# Mutating a nanobody against protease synthase and sporulation negative regulatory protein PAI 1

Target, PAI 1: MTEITLRAACVRDAREVAILHVAVWQQTYRDLAPENAFVTLDESYRFEKWNEKLSVPEADQLVLVAEKENRLVGIAAAGAPSEKAFGGRGEIKFLYIDPDFKRQGIGRHLLRNLATHLRDRQYPGVALSVVEGNRAATAFYEALGAEIIGRYVDPGPIWRSQNIVMAWDDFGVLIQ

Starting nanobody, numbered sequentially along the chain: EVQLVESGGGLVQAGGSLRLSCVASGITSSFRDAAWYRQPPGNERDWVATIFKGYIDYADSVKGRFTVSRDNAKNTLYLQMNSLEPEDTATYYCWDEAFRIWGQGTLVTVSS

Folding the sequences together gives this model.
């Protein structure tokens, strides 16, 4: 039985993470995002952004990768909140799972580790944003006990999406 | 730590000019993808201008009067505001896409 392992991301992961990010993003937002976003937010763009993010950590940043057989199958990140709509809660910035590896508990495993990190940094709770209309993600987080607490418009620049803010104020729900 | 600090706001007469600065720290490559927003008193945050990979775009209400520029050597994004009108009164915020962070804001008040 091949195990899934979690580890901190490093700068050398940027290319492989960008490939995963594009693949998951395009599948998730095919019917939601404007056409120009798919052309503009490509692998080269994502590589540049991941390279920057992994080189210069933000406040309280943790970036985790999930691996199976030396293949990246998931990426997740947490850190300080980027929007007032999060109400000072620690933010889950990304949670992307390779479609071929969904329904194997990888997403929940990553969330548990990120939530533990945010609790240890003494945030009052956990929050994240979901693009309005992403019903699969909304259902996933609701099944884990998240509640909708607000909305905001993403600052872009390419896609100023309508976002729903989902949150947990009891870390125990995520960490167990 | 990555931080953005806006400055250059203040009180100015209608028809006047101001230049806002947004200085980044903790970033070695800054403001390739960035924006200016403003929040008028009692209102929602409005988009003002964007810079993205050499593409610069402006809200219709400021086009021709405002200019975005950057100085990568100084990790600084600028907003030059000319022909200011009372309707430009707002707190101005810069935003960096790479780190998805906002500055604290700088208040601009335009009197008639």
């Amino acid at each position: 039985m091949t195990e899934i392992t979690l580890r901190a991301a490093c700068v050398r992961d940027a290319r492989e993470v960008a490939i995963l990010h594009v693949a998951v993003w395009q599948q998730t937002y095919r019917d939601l995002a404007p056409e120009n976003a798919f052309v503009t937010l490509d692998e080269s763009y994502r590589f540049e952004k991941w390279n920057e993010k992994l080189s210069v950590p933000e406040a309280d940043q943790l970036v985790l990768v999930a691996e199976k057989e030396n293949r990246l199958v998931g990426i997740a990140a947490a850190g300080a909140p980027s929007e007032k709509a999060f109400g000072g809660r620690g933010e889950i910035k990304f949670l992307y799972i390779d479609p071929d590896f969904k329904r194997q508990g990888i997403g929940r495993h990553l969330l548990r580790n990120l939530a533990t990190h945010l609790r240890d940094r003494q945030y009052p709770g956990v929050a994240l944003s979901v693009v309005e209309g992403n019903r699969a993600a909304t259902a996933f987080y609701e099944a884990l006990g998240a509640e909708i607490i607000g909305r905001y418009v993403d600052p872009g620049p390419i896609w100023r999406s309508q976002n729903i803010v989902m949150a947990w104020d009891d870390f125990g729900v995520l960490i167990q | 730590e990555v931080q953005l600090v806006e400055s250059g706001g203040g009180l100015v007469q209608a028809g006047g000019s101001l230049r806002l600065s947004c200085v980044a720290s903790g970033i070695t490559s800054s403001f390739r993808d960035a924006a200016w927003y403003r929040q008028p008193p009692g209102n929602e945050r409005d988009w003002v201008a964007t810079i993205f990979k050499g593409y610069i775009d402006y809200a219709d209400s400021v086009k021709g009067r405002f200019t975005v520029s950057r100085d990568n050597a100084k990790n600084t994004l600028y907003l030059q505001m000319n022909s200011l009108e009372p309707e430009d009164t707002a707190t101005y915020y810069c935003w960096d896409e790479a780190f998805r962070i906002w500055g604290q804001g700088t208040l601009v008040t335009v009197s008639s």

All structures and binding changes described here were computer predictions, not laboratory measurements.

## W95L

In the nanobody's CDR3, W95 lay against the target's P155, G156 and P157 loop. Changing it to leucine made the mutant rank far worse than the starting template, with no reliable docking. Prolines stack well on aromatic rings, so leucine probably offered too small a surface.

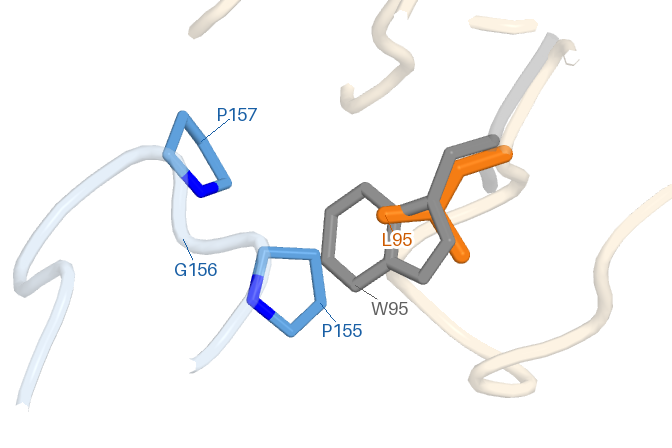
W95L beside target P155, G156 and P157, with the old side chain gray, the new one orange and target residues blue. Only one of the repeated predictions is pictured each time, with dashes for its possible hydrogen bonds; a bond that most other predictions lack is treated as absent in the text.

## W95K

The same tryptophan, resting on target P155 to P157, was changed to lysine. The modelled interaction got much weaker, and no convincing complex emerged. Like leucine, lysine lacks the broad, flat face that this loop seemed to need.

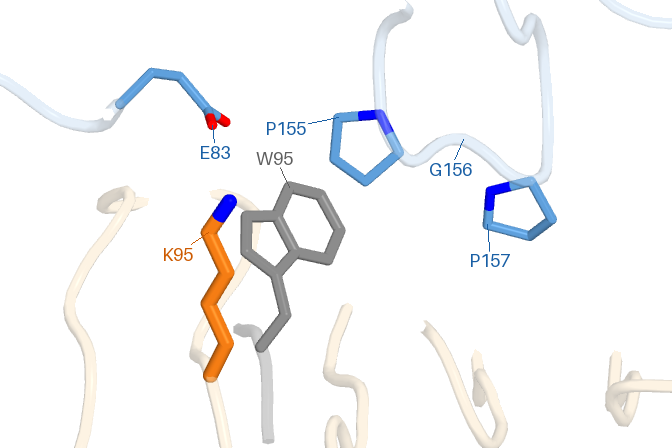
W95K with target E83, P155, G156 and P157.

## R100K

CDR3 residue R100, which formed a salt bridge with target D154, became lysine. This mutant scored far below the template, and its placement was uncertain. A positive charge alone evidently did not preserve the fit, though the contacts did not reveal why.

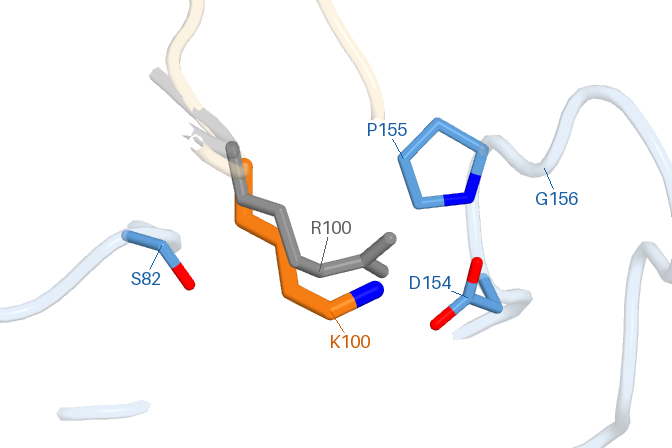
R100K near target S82, D154, P155 and G156.

## S29T

S29 in CDR1 only grazed target E52, and threonine added a methyl group there. The ranking was essentially unchanged, so the template stayed. T29 made no consistent contact, suggesting a peripheral position.

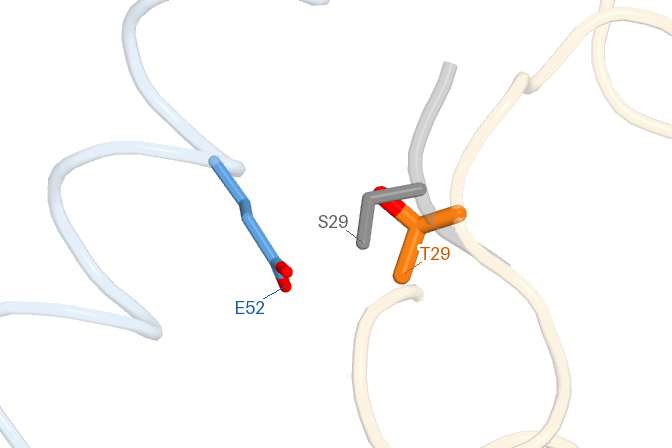
S29T and target E52.

## D33T and F99L

D33 in CDR1 paired with target K49, while F99 in CDR3 leaned on target V56 and E58. With threonine and leucine in their places, the mutant ranked far worse. It had no dependable binding mode. Losing the charge, the ring or both could have been responsible.

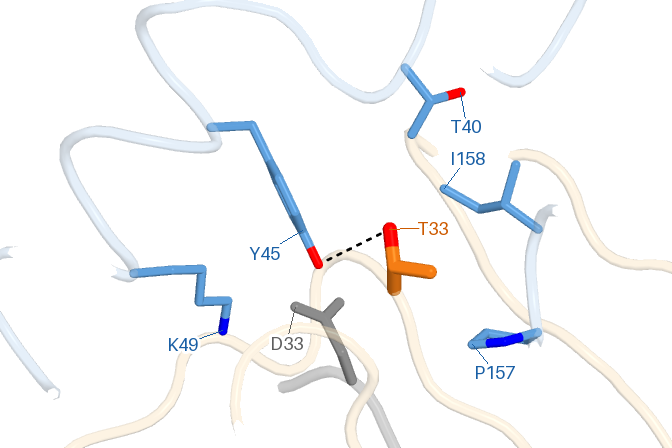
D33T with target T40, Y45, K49, P157 and I158.

## G26Y and R100T

This mutant changed G26 in CDR1, which brushed target V56, along with R100, the partner of target D154. It scored about level with the template and was not kept.

Y26 found no lasting contact, and T100 only skimmed target E58, S82 and K93. Nanobody K53 gained a hydrogen bond to the backbone of target T40, which may have compensated. The D154 salt bridge was therefore dispensable in this combination, leaving the R100K result unexplained.

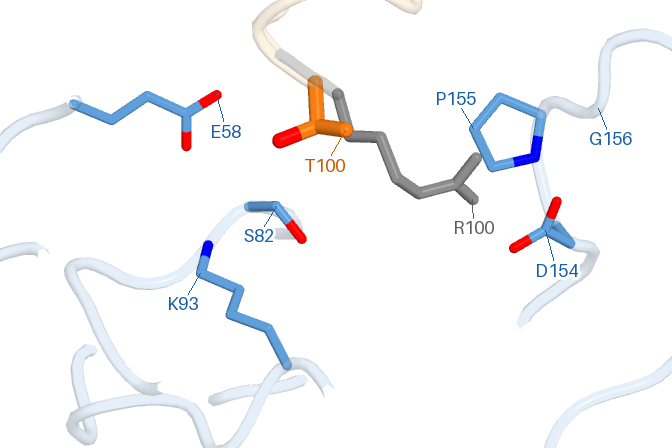
R100T among target E58, S82, K93, D154, P155 and G156.

## F52R

F52 in CDR2 nestled among target T40, Y45, P157 and I158. Replacing it with arginine left the modelled interaction about as strong, and the template was retained.

R52 still lay against P157 and I158, and it hydrogen-bonded to T40. Nanobody W95 gained a hydrogen bond to the target's G156 backbone, while framework R45 lost its salt bridge to target E83. Arginine's long chain and flat tip probably replaced much of the ring's surface, with gains and losses balancing.

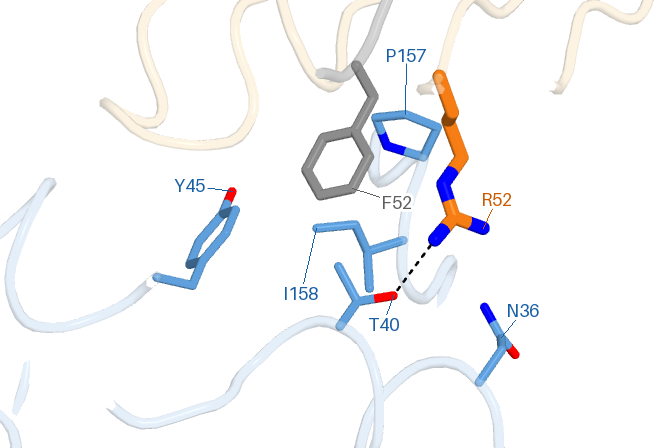
F52R with target N36, T40, Y45, P157 and I158.

## S29A and E97D

S29, at the fringe of target E52, became alanine, and E97 in CDR3 became aspartate. The glutamate had hydrogen-bonded to target Y45, formed a salt bridge with K49 and rested on P157. The pair ranked far better and became the new template.

A29 made no regular contact. D97 kept all three interactions, and nanobody R100 added a hydrogen bond to the target's G156 backbone. The shorter acid may have let CDR3 settle more snugly, but neither mutation was tested alone, so the credit could not be assigned.

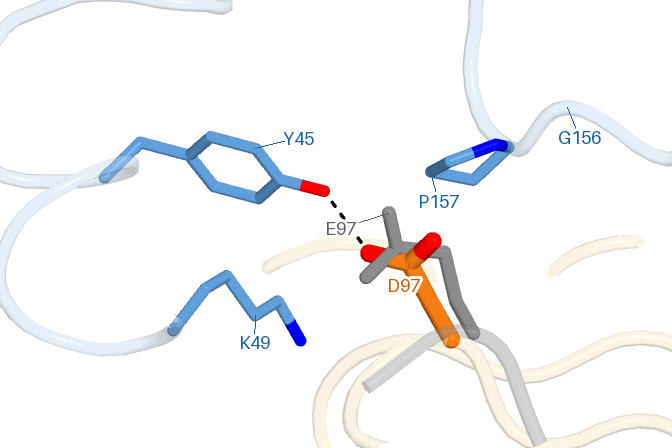
E97D with target Y45, K49, G156 and P157.

## A98Y

A98 in CDR3 made only glancing contact with target K49 and E52. With tyrosine there, the mutant scored below the new template. Y98 did pack against E52, so the extra contact was no help. Its bulk may have disturbed how the loop sat against the target helix.

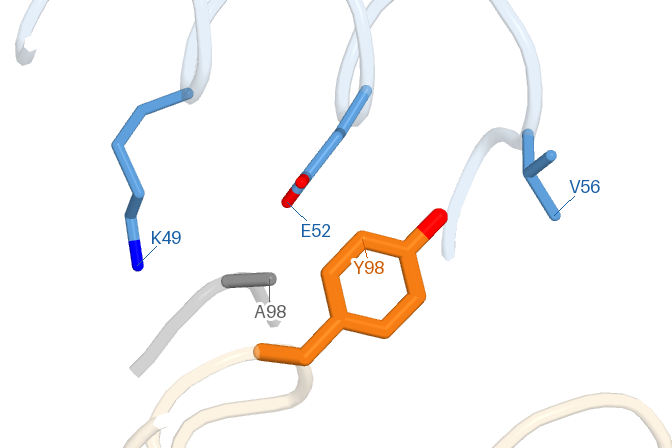
A98Y near target K49, E52 and V56.

## A98K and R100H

Lysine replaced A98, at the edge of target K49 and E52. Histidine replaced R100, which held target D154 and the G156 backbone. The modelled interaction became much weaker.

K98 lay against E52 without forming a salt bridge, and H100 only brushed target E58 and S82. Crowding at 98 and the lost arginine bonds were both plausible causes.

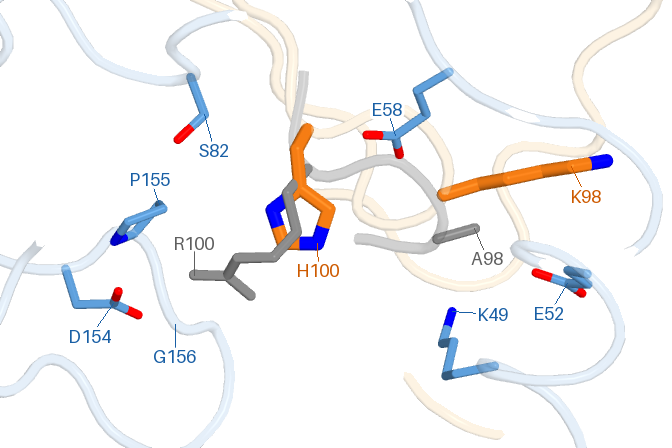
R100H and A98K with target K49, E52, E58, S82, D154, P155 and G156.

## K53R

The nanobody's K53, in CDR2, lightly touched target T40 and Y45 in this template. The arginine mutant ranked better and was carried forward.

R53 formed salt bridges with target D42 and E48 and packed against Y45. Nanobody F52 also reached target L41. Arginine's broad guanidinium group probably suited the two acids well enough to outweigh two costs: nanobody D33 lost its bridge to target K49, and R100 came near that same positive charge.

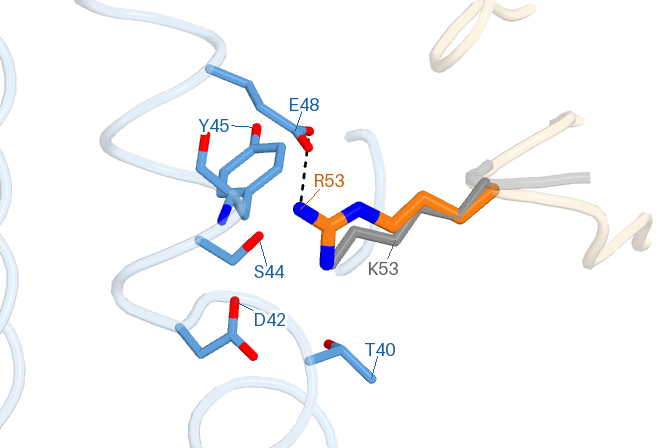
K53R with target T40, D42, S44, Y45 and E48.

## A98Y and F99H

Two CDR3 neighbours changed together: A98, just within reach of target K49 and E52, and F99, which rested on target E58. The mutant scored far below the template.

Y98 again met E52, but H99 hardly reached E58. Nanobody W95 lost its packing on target G156 and P157, and R45 lost its bridge to target E83, suggesting a shift across the interface.

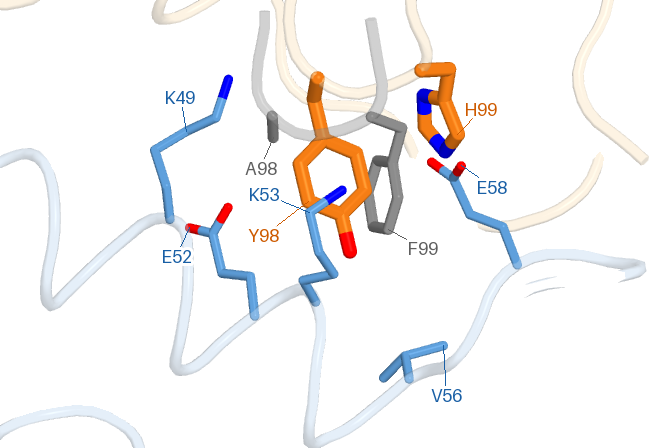
A98Y and F99H with target K49, E52, K53, V56 and E58.

## F99H

Here F99, lying against target E58, became histidine with no other mutation. This also ranked far worse, so the histidine alone was enough for a large drop.

H99 kept only a faint contact with E58. Nanobody Y55 picked up target I158, but R45 and W102 lost their salt bridge and packing, respectively, with target E83, and D97 packed less against target K49. The larger, less polar phenyl ring probably helped seat CDR3.

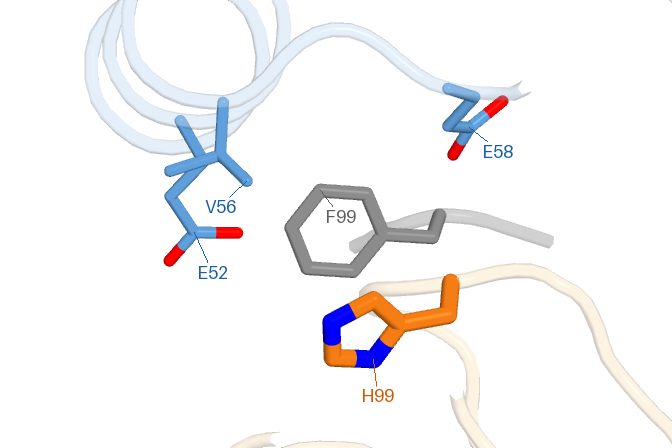
F99H near target E52, V56 and E58.

## R53I

Nanobody R53, which bridged target D42 and E48 and lay on Y45, was changed to isoleucine. The modelled interaction weakened sharply.

I53 had no charge for the acids and scarcely reached Y45. Nanobody D33 gained contacts with target Y45 and K49, but R32 lost its bridge to target E52, and F52 slipped off target T40 and L41. Together with K53R, this suggested that the site favored a long, positive side chain.

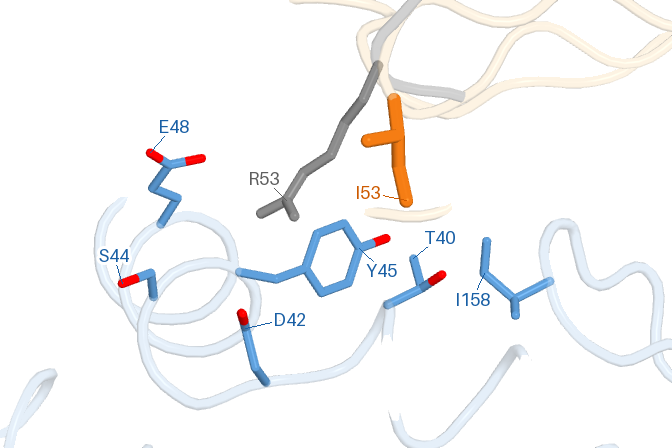
R53I with target T40, D42, S44, Y45, E48 and I158.

## F31T

F31 in CDR1 had no persistent contact with the target. Its threonine mutant scored above the template and replaced it.

T31 made no stable contact either. However, nanobody D33 regained its bridge to target K49, and R100 moved away from that lysine. Nanobody A98 packed on target E52 and made a backbone hydrogen bond to target K53, while F52 let go of target L41. The benefit was presumably indirect, perhaps through a change in CDR1 shape.

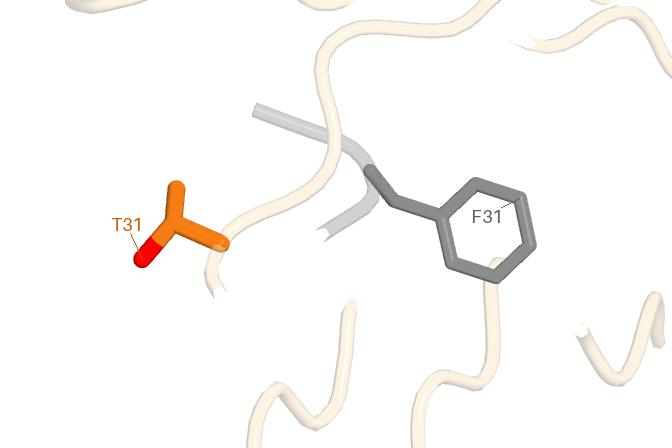
F31T, with the old nanobody overlaid on the new pose and no target residue close enough to draw.

## D97Y and F99Y

Both CDR3 residues became tyrosine. D97 had engaged target Y45, K49 and P157, while F99 had covered target E52, V56 and E58. The mutant ranked far worse and could not be docked with confidence. Replacing a small acid with a bulky ring was a likely cause, but the added hydroxyl at 99 could also have contributed.

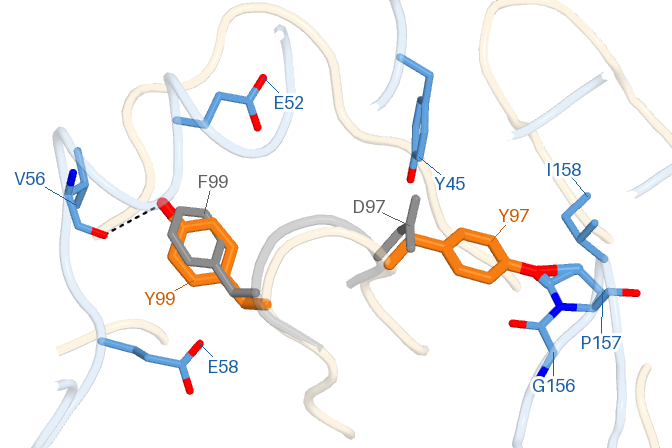
D97Y and F99Y with target Y45, E52, V56, E58, G156, P157 and I158.

## The best design and what the predictions favored

The best design carried S29A, F31T, K53R and E97D. It ranked far better than the start, with a confidently predicted interface.

Final nanobody: EVQLVESGGGLVQAGGSLRLSCVASGITASTRDAAWYRQPPGNERDWVATIFRGYIDYADSVKGRFTVSRDNAKNTLYLQMNSLEPEDTATYYCWDDAFRIWGQGTLVTVSS

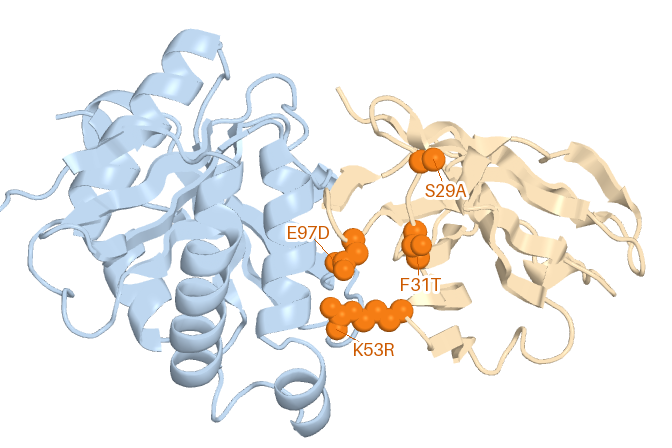
The final complex, with the target pale blue, the nanobody pale orange and the mutated side chains as orange spheres.

The predictions favored aromatic cover for the target's P155 to I158 loop, supplied by nanobody W95, Y37, W102 and F52. Position 52 also tolerated arginine. Nanobody F99 covered a second patch at target E52, V56 and E58.

Along the target's D42 to E52 stretch, they favored complementary charges. Nanobody R53 served target D42 and E48, R32 met E52, and D33 and the short acid D97 paired with K49, with D97 also bonding to Y45. Elsewhere, nanobody R45 met target E83 and R100 held D154 and G156, although one mutant held its rank with threonine at 100. A small residue suited nanobody position 98, and threonine was preferred to phenylalanine at 31.

The changes to avoid, according to the models, were leucine or lysine at 95, isoleucine at 53, tyrosine at 98, histidine at 99 and lysine at 100. Every mutant that replaced F99 scored far lower, so the predictions favored keeping that phenylalanine.